Engineer: The binder covers a surface made of helices, strands and loops on a bacterial YcbK family protein, possibly one domain of it.

The target sequence is: MTNQTNWRWPDFSRVEMSCRHCEQAYHWPAFMDALQAARDQIGRPFHILSAHRCSLHNARVGGASRSQHLRLAVDIALRDHDPGALYMSLSEAGFTGFGFYTTFIHADMGPVRQWFGTRKARTLWQQD

The starting antibody Fv is: VH: EVQLVESGGGLVQPGGSLRLSCAASGFDILIHFIHWVRQAPGKGLEWVARISPFLRITRYADSVKGRFTISADTSKNTAYLQMNSLRAEDTAVYYCAKFRGRGGVDSEDVWGQGTLVTVSS VL: DIQMTQSPSSLSASVGDRVTITCRASQDISSDWRKRVAWYQQKPGKAPKLLIYWASDLASGVPSRFSGSGSGTDFTLTISSLQPEDFATYYCQQRVLFTATFGQGTKVEIK

Modelled complex:
Amino acid sequence: MTNQTNWRWPDFSRVEMSCRHCEQAYHWPAFMDALQAARDQIGRPFHILSAHRCSLHNARVGGASRSQHLRLAVDIALRDHDPGALYMSLSEAGFTGFGFYTTFIHADMGPVRQWFGTRKARTLWQQD
Amino acid sequence: EVQLVESGGGLVQPGGSLRLSCAASGFDILIHFIHWVRQAPGKGLEWVARISPFLRITRYADSVKGRFTISADTSKNTAYLQMNSLRAEDTAVYYCAKFRGRGGVDSEDVWGQGTLVTVSS
Amino acid sequence: DIQMTQSPSSLSASVGDRVTITCRASQDISSDWRKRVAWYQQKPGKAPKLLIYWASDLASGVPSRFSGSGSGTDFTLTISSLQPEDFATYYCQQRVLFTATFGQGTKVEIK
Repeated sequence: MTNQTNWRWPDFSRVEMSCRHCEQAYHWPAFMDALQAARDQIGRPFHILSAHRCSLHNARVGGASRSQHLRLAVDIALRDHDPGALYMSLSEAGFTGFGFYTTFIHADMGPVRQWFGTRKARTLWQQD
Repeated sequence: EVQLVESGGGLVQPGGSLRLSCAASGFDILIHFIHWVRQAPGKGLEWVARISPFLRITRYADSVKGRFTISADTSKNTAYLQMNSLRAEDTAVYYCAKFRGRGGVDSEDVWGQGTLVTVSS
Repeated sequence: DIQMTQSPSSLSASVGDRVTITCRASQDISSDWRKRVAWYQQKPGKAPKLLIYWASDLASGVPSRFSGSGSGTDFTLTISSLQPEDFATYYCQQRVLFTATFGQGTKVEIK
């Protein structure tokens, strides 16, 4: 045990970023720095719906076998946010993969890519 | 190899319209924010508008709201600035740009060479 | 809208001088998003060139004599030892609230 309780991200907890099944964290300071920077720009709390998933939990929730959640990704609820502002802050902070859903945005640092989770999500996110 | 090239500038009368183009090469505008910034002769830089092409989200400076429209055609890798109800104070060199973020997809600051718009009767 | 006011509007300096340019935001900005300040250099007839982003990070290929700092509403660009190629106009830029705002510019001239 490194007794390095150097959790330096004041607007996030280790618990909310850990797997909800096994409570293990994925240690990735650069990811957390970017997440905190995006949160700072928004100035409103992020509601983390999902972050790290262990392989068992990922399978149980229907996640892809190569999901970035198996390392670290974040699903942030859209409630109380301007969706466009949320996306812009995450993109400027250095996230590279984005999934647009009806109730949340997915962000990760995997391959550069963007997608809509459903047709309804496309309608919600693309106002034209 | 990453490049932005503006075109479409020229002389136009007050009240007229003009459409500027910003052609990108070496990267895909779909996943980036594209900005227009203008500079009146002998003056400083003024931000004009921004688009997120994938989501079609736009933002405008107060000085151009209601008169200018930013858009993108991702199949042509090109952004546009439609300028309507032009005024003498819109006379400027218009740049398109991609600003550097903290990292990720926006790891490089890119500006075009600019295109001159002159609004004069 | 957040206005950025640069000081001075112009200055004369010699090669080797230490030059300091300041930029002040017009509104009470929470400390965390003040980091979204950039500095640009522009020479006549050319597009602006990024020097500093995130208030203090040096852009790729920019000489280490350039540095940025800032807290609260006040931000500073410093050139530690002015070189002949540094005679240009400098702009601060703020990217808070998902727009951008430039300062009015500071012209650095040969004394």

Analyst: Numbering is sequential along each chain, not by an antibody scheme. The structures, and every verdict on binding, are computed rather than measured.

Engineer: What happens with heavy-chain Arg56His, in CDR-H2?

Analyst: It is predicted to be strongly deleterious. Arg56 rests against target Asp128, and histidine, shorter and mostly uncharged, may suit that acidic neighbor less. The variant has no reliable pose, so the cause is uncertain.

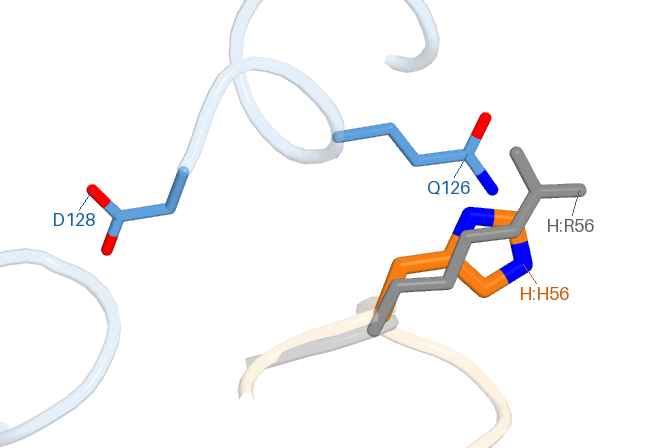
Heavy-chain Arg56His near target Gln126 and Asp128, with the old side chain gray, the new orange and target residues blue. Only one of the repeated predictions is pictured each time, with dashes for its possible hydrogen bonds; only those that persist from model to model count as bonds in the text.

Engineer: And heavy-chain Gly104Lys with light-chain Asp32Thr?

Analyst: Predicted affinity decreases. Gly104 grazes target Gly94 and Thr96, whereas lysine finds no stable partner, and Thr32 only brushes target Asp40. Light-chain Trp33, Arg36 and Arg95 lose contacts with target Asp40 and Gln41, suggesting that the light chain is unsettled.

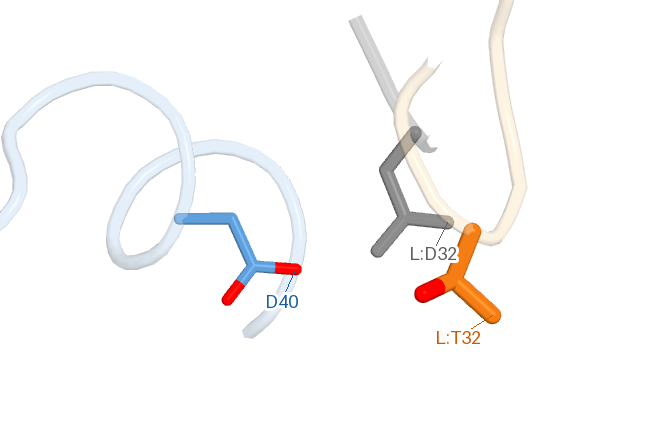
Light-chain Asp32Thr near target Asp40, with the old binder laid onto the new pose.

Engineer: What about heavy-chain Ser52Met and Asp106Asn?

Analyst: The pair gives a predicted loss. Met52 presses more fully against target Tyr87, and Asn106 gains a hydrogen bond to the backbone of target Ser91. However, heavy-chain Phe33 leaves target Ser91 and heavy-chain Arg50 leaves target Met88, which may outweigh those additions.

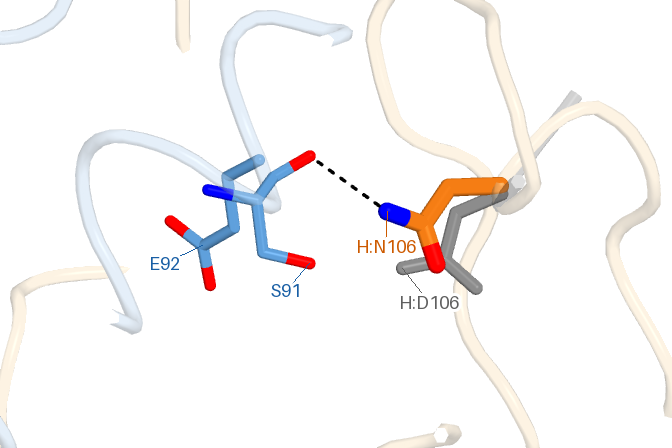
Heavy-chain Asp106Asn beside target Ser91 and Glu92.

Engineer: How do heavy-chain Arg50Met, Leu55Thr, Ile57Ala and Gly104Asn fare together?

Analyst: They make a poorer predicted binder. Met50 preserves contact with target Met88, and position 104 stays marginal. Leu55 sits among target Tyr87, Phe100, Phe116 and Trp125, but threonine misses Phe116, while Ala57 loosens contact with target Gly84. Shrinking these hydrophobic side chains plausibly leaves the surface underfilled.

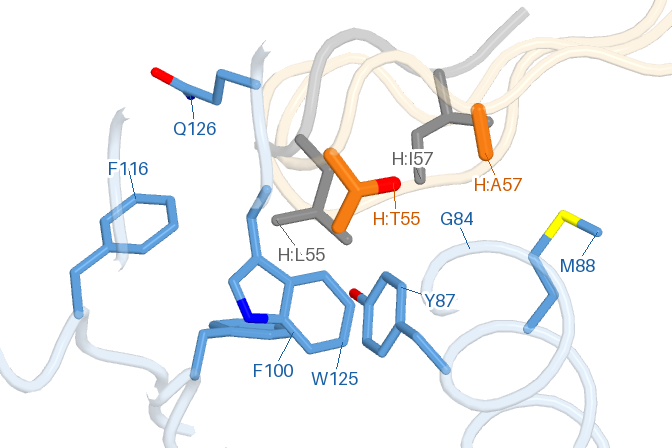
Heavy-chain Leu55Thr and Ile57Ala with target Gly84, Tyr87, Met88, Phe100, Phe116 and Trp125.

Engineer: What does heavy-chain Phe33Pro do in CDR-H1?

Analyst: It brings a large predicted loss. Phe33 lies against target Tyr87, Met88 and Ser91, and the variant cannot be placed with confidence. Proline restricts the backbone and lacks an amide hydrogen, so it may distort the loop.

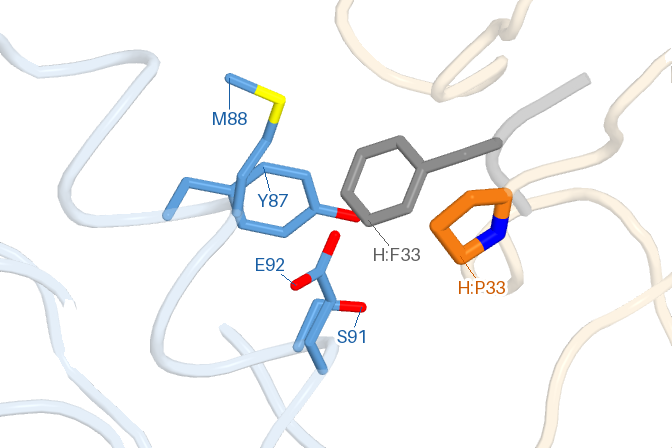
Heavy-chain Phe33Pro by target Tyr87, Met88, Ser91 and Glu92.

Engineer: And heavy-chain Ile57Leu with light-chain Trp33Tyr?

Analyst: Predicted affinity increases greatly, and this becomes the working design. Leu57 adds target Met88 to its contact with Gly84. Where Trp33 leans on target Asp40, tyrosine hydrogen-bonds to the target's Arg8 backbone and nestles against its Trp9, Asp33, Gln36 and Ala37. Light-chain Ser31 and Arg34 also engage that helix. The broader CDR-L1 footprint may outweigh losses such as the salt bridge from heavy-chain Arg59 to target Asp82, though neither replacement is tested alone.

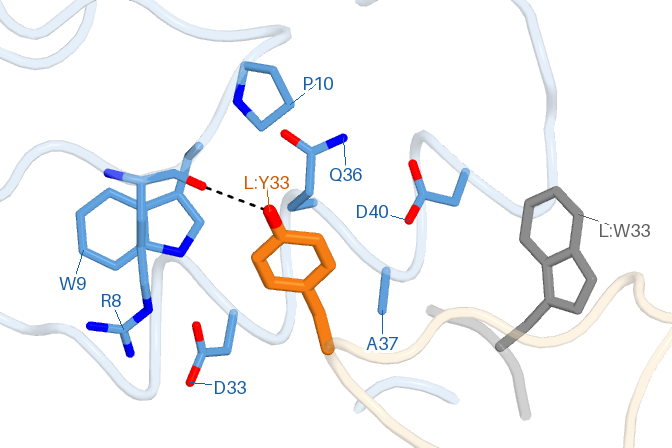
Light-chain Trp33Tyr with target Arg8, Trp9, Asp33, Gln36, Ala37 and Asp40, the old binder laid onto the new pose.

Engineer: What comes of heavy-chain Phe33Glu?

Analyst: It is predicted to be beneficial and joins the working design. The ring's packing gives way to a hydrogen bond with target Tyr87, and heavy-chain Arg50 gains a salt bridge with target Glu92. These polar pairings apparently more than repay the lost aromatic surface.

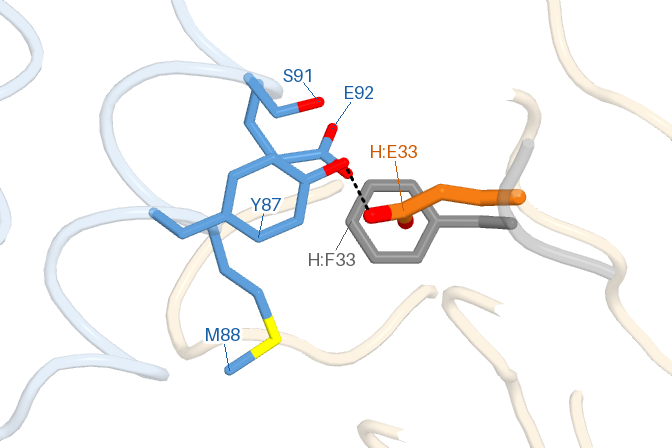
Heavy-chain Phe33Glu by target Tyr87, Met88, Ser91 and Glu92.

Engineer: Does heavy-chain Phe99Gln, in CDR-H3, change anything?

Analyst: It is predicted to be neutral and is not kept. Phe99 has no lasting target contact, and glutamine only skims target Glu92. Light-chain Arg95 and Val96 gain backbone hydrogen bonds to target Gln41, without evident benefit.

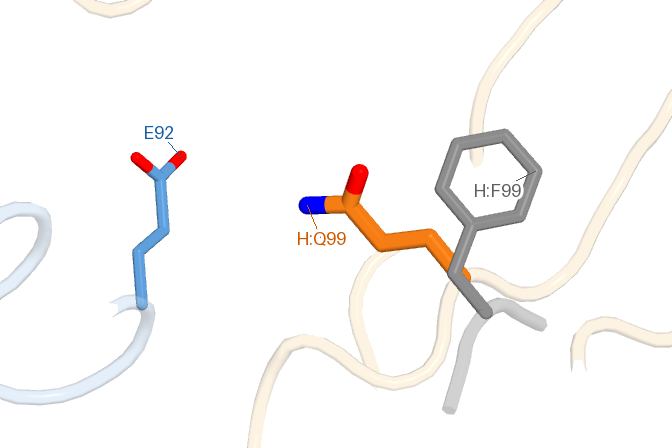
Heavy-chain Phe99Gln near target Glu92.

Engineer: And heavy-chain Ile31Asn?

Analyst: Predicted affinity holds about level, so isoleucine stays. Packing against target Val112 and Gln114 is traded for a hydrogen bond to Gln114, while heavy-chain Arg102 leaves target Thr96. This spot seems to accept either chemistry.

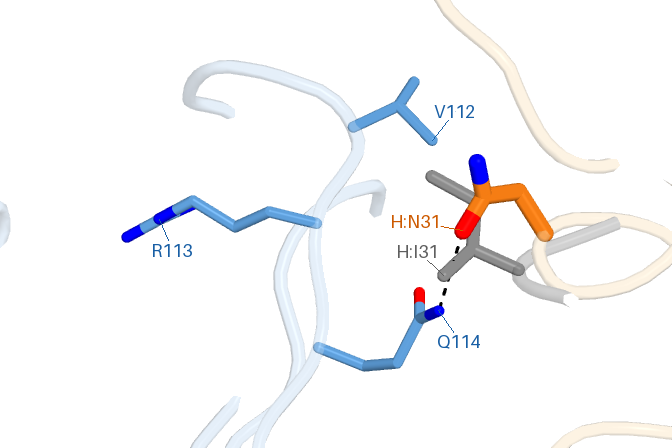
Heavy-chain Ile31Asn beside target Val112, Arg113 and Gln114.

Engineer: What about heavy-chain Leu55Ile and Val105Ala with light-chain Val96Tyr and Ala100Trp?

Analyst: The result is a predicted gain, and all four enter the working design. Ile55 keeps leucine's aromatic neighbors but drops a backbone hydrogen bond to target Gln127. Position 105 has no stable contact either way. In CDR-L3, Tyr96 makes a backbone hydrogen bond to target Gln41, and Trp100 both hydrogen-bonds to and lies against target Glu92, which alanine does not reach. Those additions may explain the gain, even as heavy-chain Glu33 loses its bond to target Tyr87.

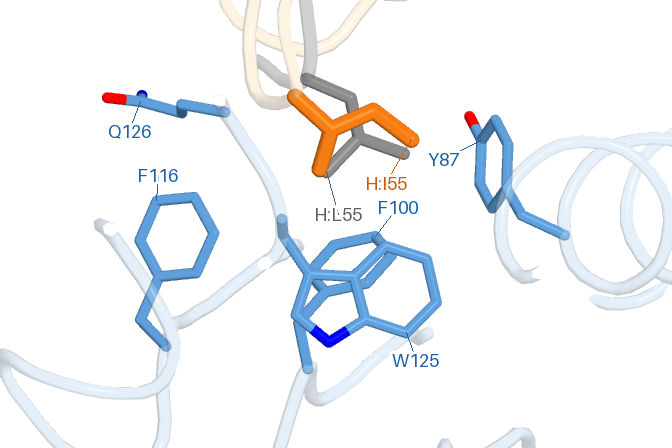
Heavy-chain Leu55Ile among target Tyr87, Phe100, Phe116, Trp125 and Gln126.

Engineer: How does heavy-chain Ser52Lys compare?

Analyst: It is neutral in the predictions, and serine remains. The longer lysine hydrogen-bonds to target Tyr87 and Gln114, but heavy-chain Arg102 loses its own bond to Tyr87, and light-chain Arg34 lets go of target Ala34 and Ala93. The exchanges seem to cancel.

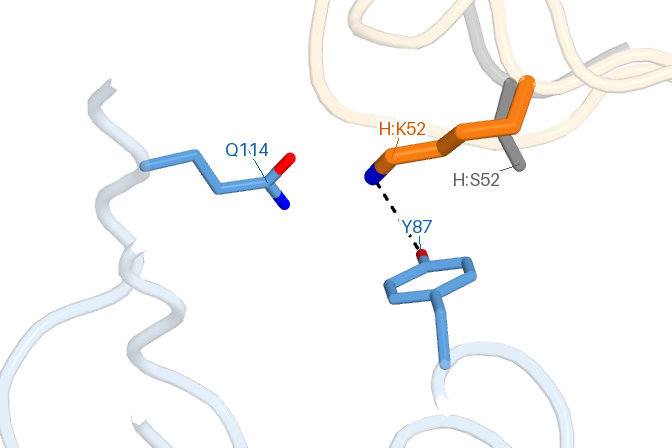
Heavy-chain Ser52Lys with target Tyr87 and Gln114.

Engineer: And heavy-chain Ile55Leu with light-chain Tyr33Asn, Arg36Tyr and Tyr96Ile?

Analyst: This combination is predicted to be deleterious. Leu55 touches the same aromatics, so the light chain is the likelier cause. Asn33 swaps tyrosine's broad contacts for a hydrogen bond to target Asp40, and positions 36 and 96 both lose hydrogen bonds to target Gln41.

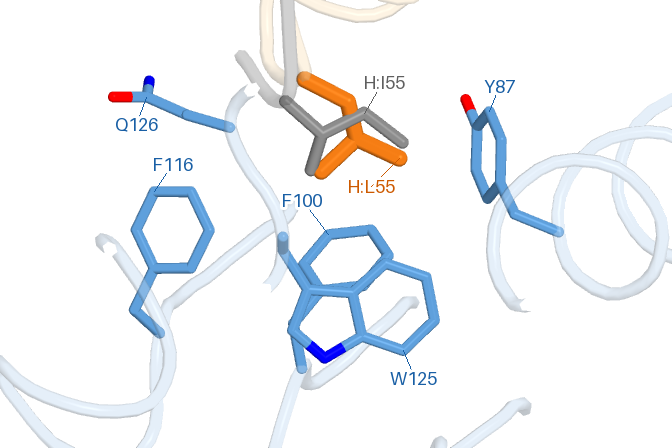
Heavy-chain Ile55Leu among target Tyr87, Phe100, Phe116, Trp125 and Gln126.

Engineer: What follows from heavy-chain Leu57Val with light-chain Tyr33Asp, Arg95His and Phe98Ile?

Analyst: Predicted affinity decreases sharply. Val57 keeps leucine's partners, and His95 gains hydrogen bonds to target Gln41 and Glu92. But light-chain Asp33 gives up tyrosine's contacts and sits close to the target's own Asp33, probably repelling it. Ile98 also loses the ring's contacts with target Gln41 and Ser89, so the blame may be shared.

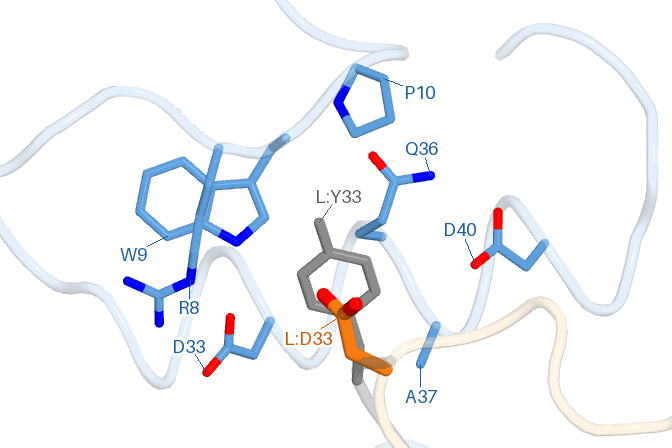
Light-chain Tyr33Asp near target Arg8, Trp9, Asp33, Gln36, Ala37 and Asp40.

Engineer: What about heavy-chain Ile31Leu, Glu33Arg and Arg56Tyr with light-chain Arg36Tyr?

Analyst: Together they yield a poorer predicted binder. Arg33 gains a hydrogen bond to target Ser91 and a salt bridge with target Glu92, and Tyr56 preserves contact with target Gln126. Against that, Leu31 slackens on target Gln114, and Tyr36 touches target Gln41 without arginine's hydrogen bond. Heavy-chain Arg59 loses the salt bridge it has regained with target Asp82, and heavy-chain Arg102 its bond to target Tyr87. These scattered losses may dominate.

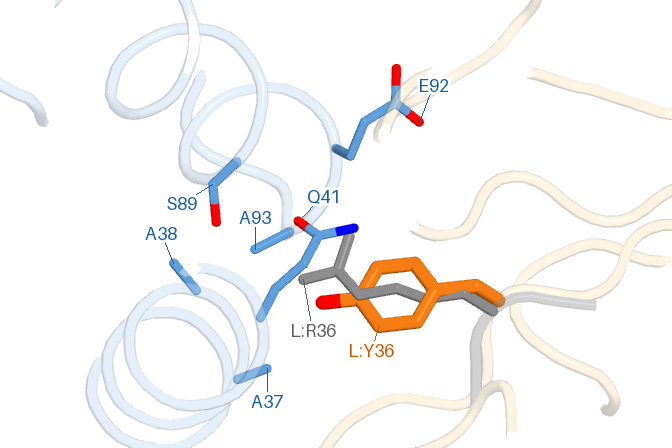
Light-chain Arg36Tyr with target Ala37, Gln41, Glu92 and Ala93.

Engineer: And heavy-chain Ile55Tyr with light-chain Tyr33Phe, Arg36Asn and Trp100Lys?

Analyst: The predicted loss is large. No dependable pose emerges, so only the old contacts offer clues. Tyrosine may crowd the target aromatics around Ile55, phenylalanine lacks a hydroxyl to offer the target's Arg8 backbone, and the other replacements remove side chains bonded to target Gln41 and Glu92.

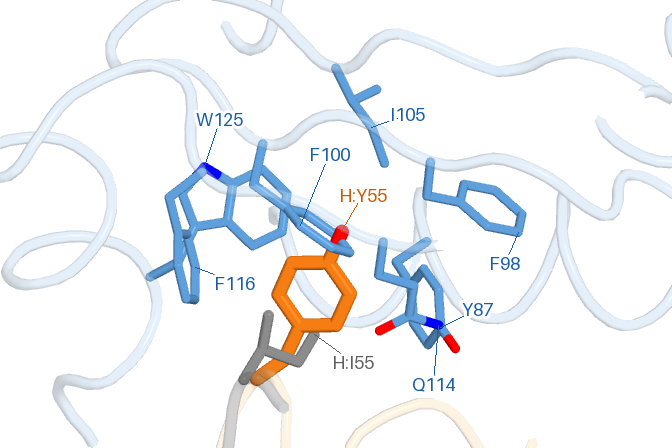
Heavy-chain Ile55Tyr near target Tyr87, Phe100, Phe116 and Trp125, with the variant laid onto the earlier design's pose.

Engineer: How do heavy-chain Arg50Asn and Phe54His perform?

Analyst: Predicted affinity goes down. His54 retains phenylalanine's contacts with target Phe100, Gln114, Trp115 and Phe116, and adds a hydrogen bond to Gln114. Asn50, however, forfeits the salt bridge with target Glu92, and heavy-chain Arg59 loses its bridge to target Asp82. The missing charge pairs are a plausible cause, though a more polar ring could contribute.

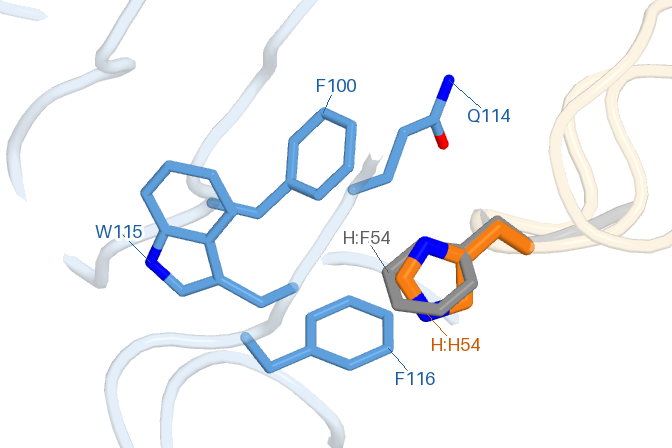
Heavy-chain Phe54His against target Phe100, Gln114, Trp115 and Phe116.

Engineer: And light-chain Phe98Leu?

Analyst: It is deleterious in the predictions. Phe98 spans two target helices, touching Gln41 on one and Ala85, Met88 and Ser89 on the other. Leucine, like isoleucine earlier, reaches only Ala85 and Met88, suggesting that the ring's breadth matters.

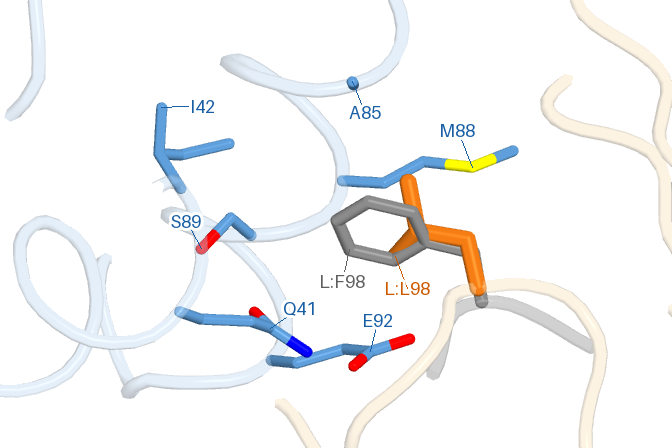
Light-chain Phe98Leu with target Gln41, Ala85, Met88 and Ser89.

Engineer: Which design is best overall?

Analyst: The working design, a far better predicted binder than the start, with a confidently modelled interface. It carries heavy-chain Phe33Glu, Leu55Ile, Ile57Leu and Val105Ala, and light-chain Trp33Tyr, Val96Tyr and Ala100Trp.

Its sequence is: VH: EVQLVESGGGLVQPGGSLRLSCAASGFDILIHEIHWVRQAPGKGLEWVARISPFIRLTRYADSVKGRFTISADTSKNTAYLQMNSLRAEDTAVYYCAKFRGRGGADSEDVWGQGTLVTVSS VL: DIQMTQSPSSLSASVGDRVTITCRASQDISSDYRKRVAWYQQKPGKAPKLLIYWASDLASGVPSRFSGSGSGTDFTLTISSLQPEDFATYYCQQRYLFTWTFGQGTKVEIK

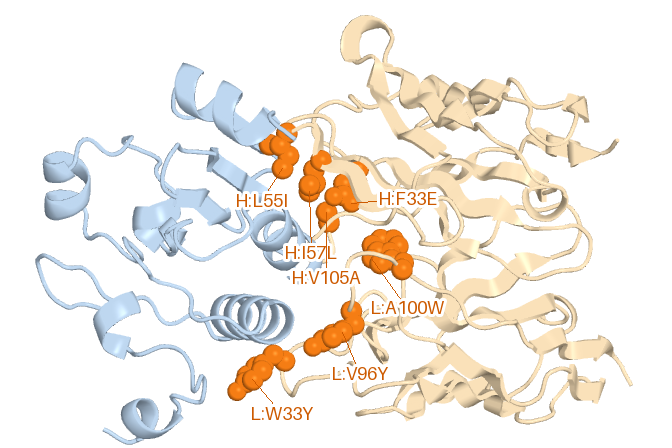
The whole final complex, target pale blue and binder pale orange, with side chains that differ from the start as orange spheres.

Engineer: So what does this target want from a binder?

Analyst: On the heavy chain, the predictions favor Phe54 and isoleucine or leucine at 55 against the target's aromatic cluster, and Leu57 over target Gly84 and Met88. Arginines at 50 and 59 pair with target Glu92 and Asp82, Arg102 bonds to target Tyr87 and Ser91, and glutamate is preferred to phenylalanine at 33. On the light chain, they favor Tyr33 beside target Trp9, Arg36 bonding to target Gln41, a broad ring at 98 and Trp100 against target Glu92.

They disfavor heavy-chain Pro33 and His56 and a smaller side chain at light-chain 98. Less certainly, since these come in groups, they argue against an acid at light-chain 33, shrinking or enlarging heavy-chain 55, and new contacts that displace established ones.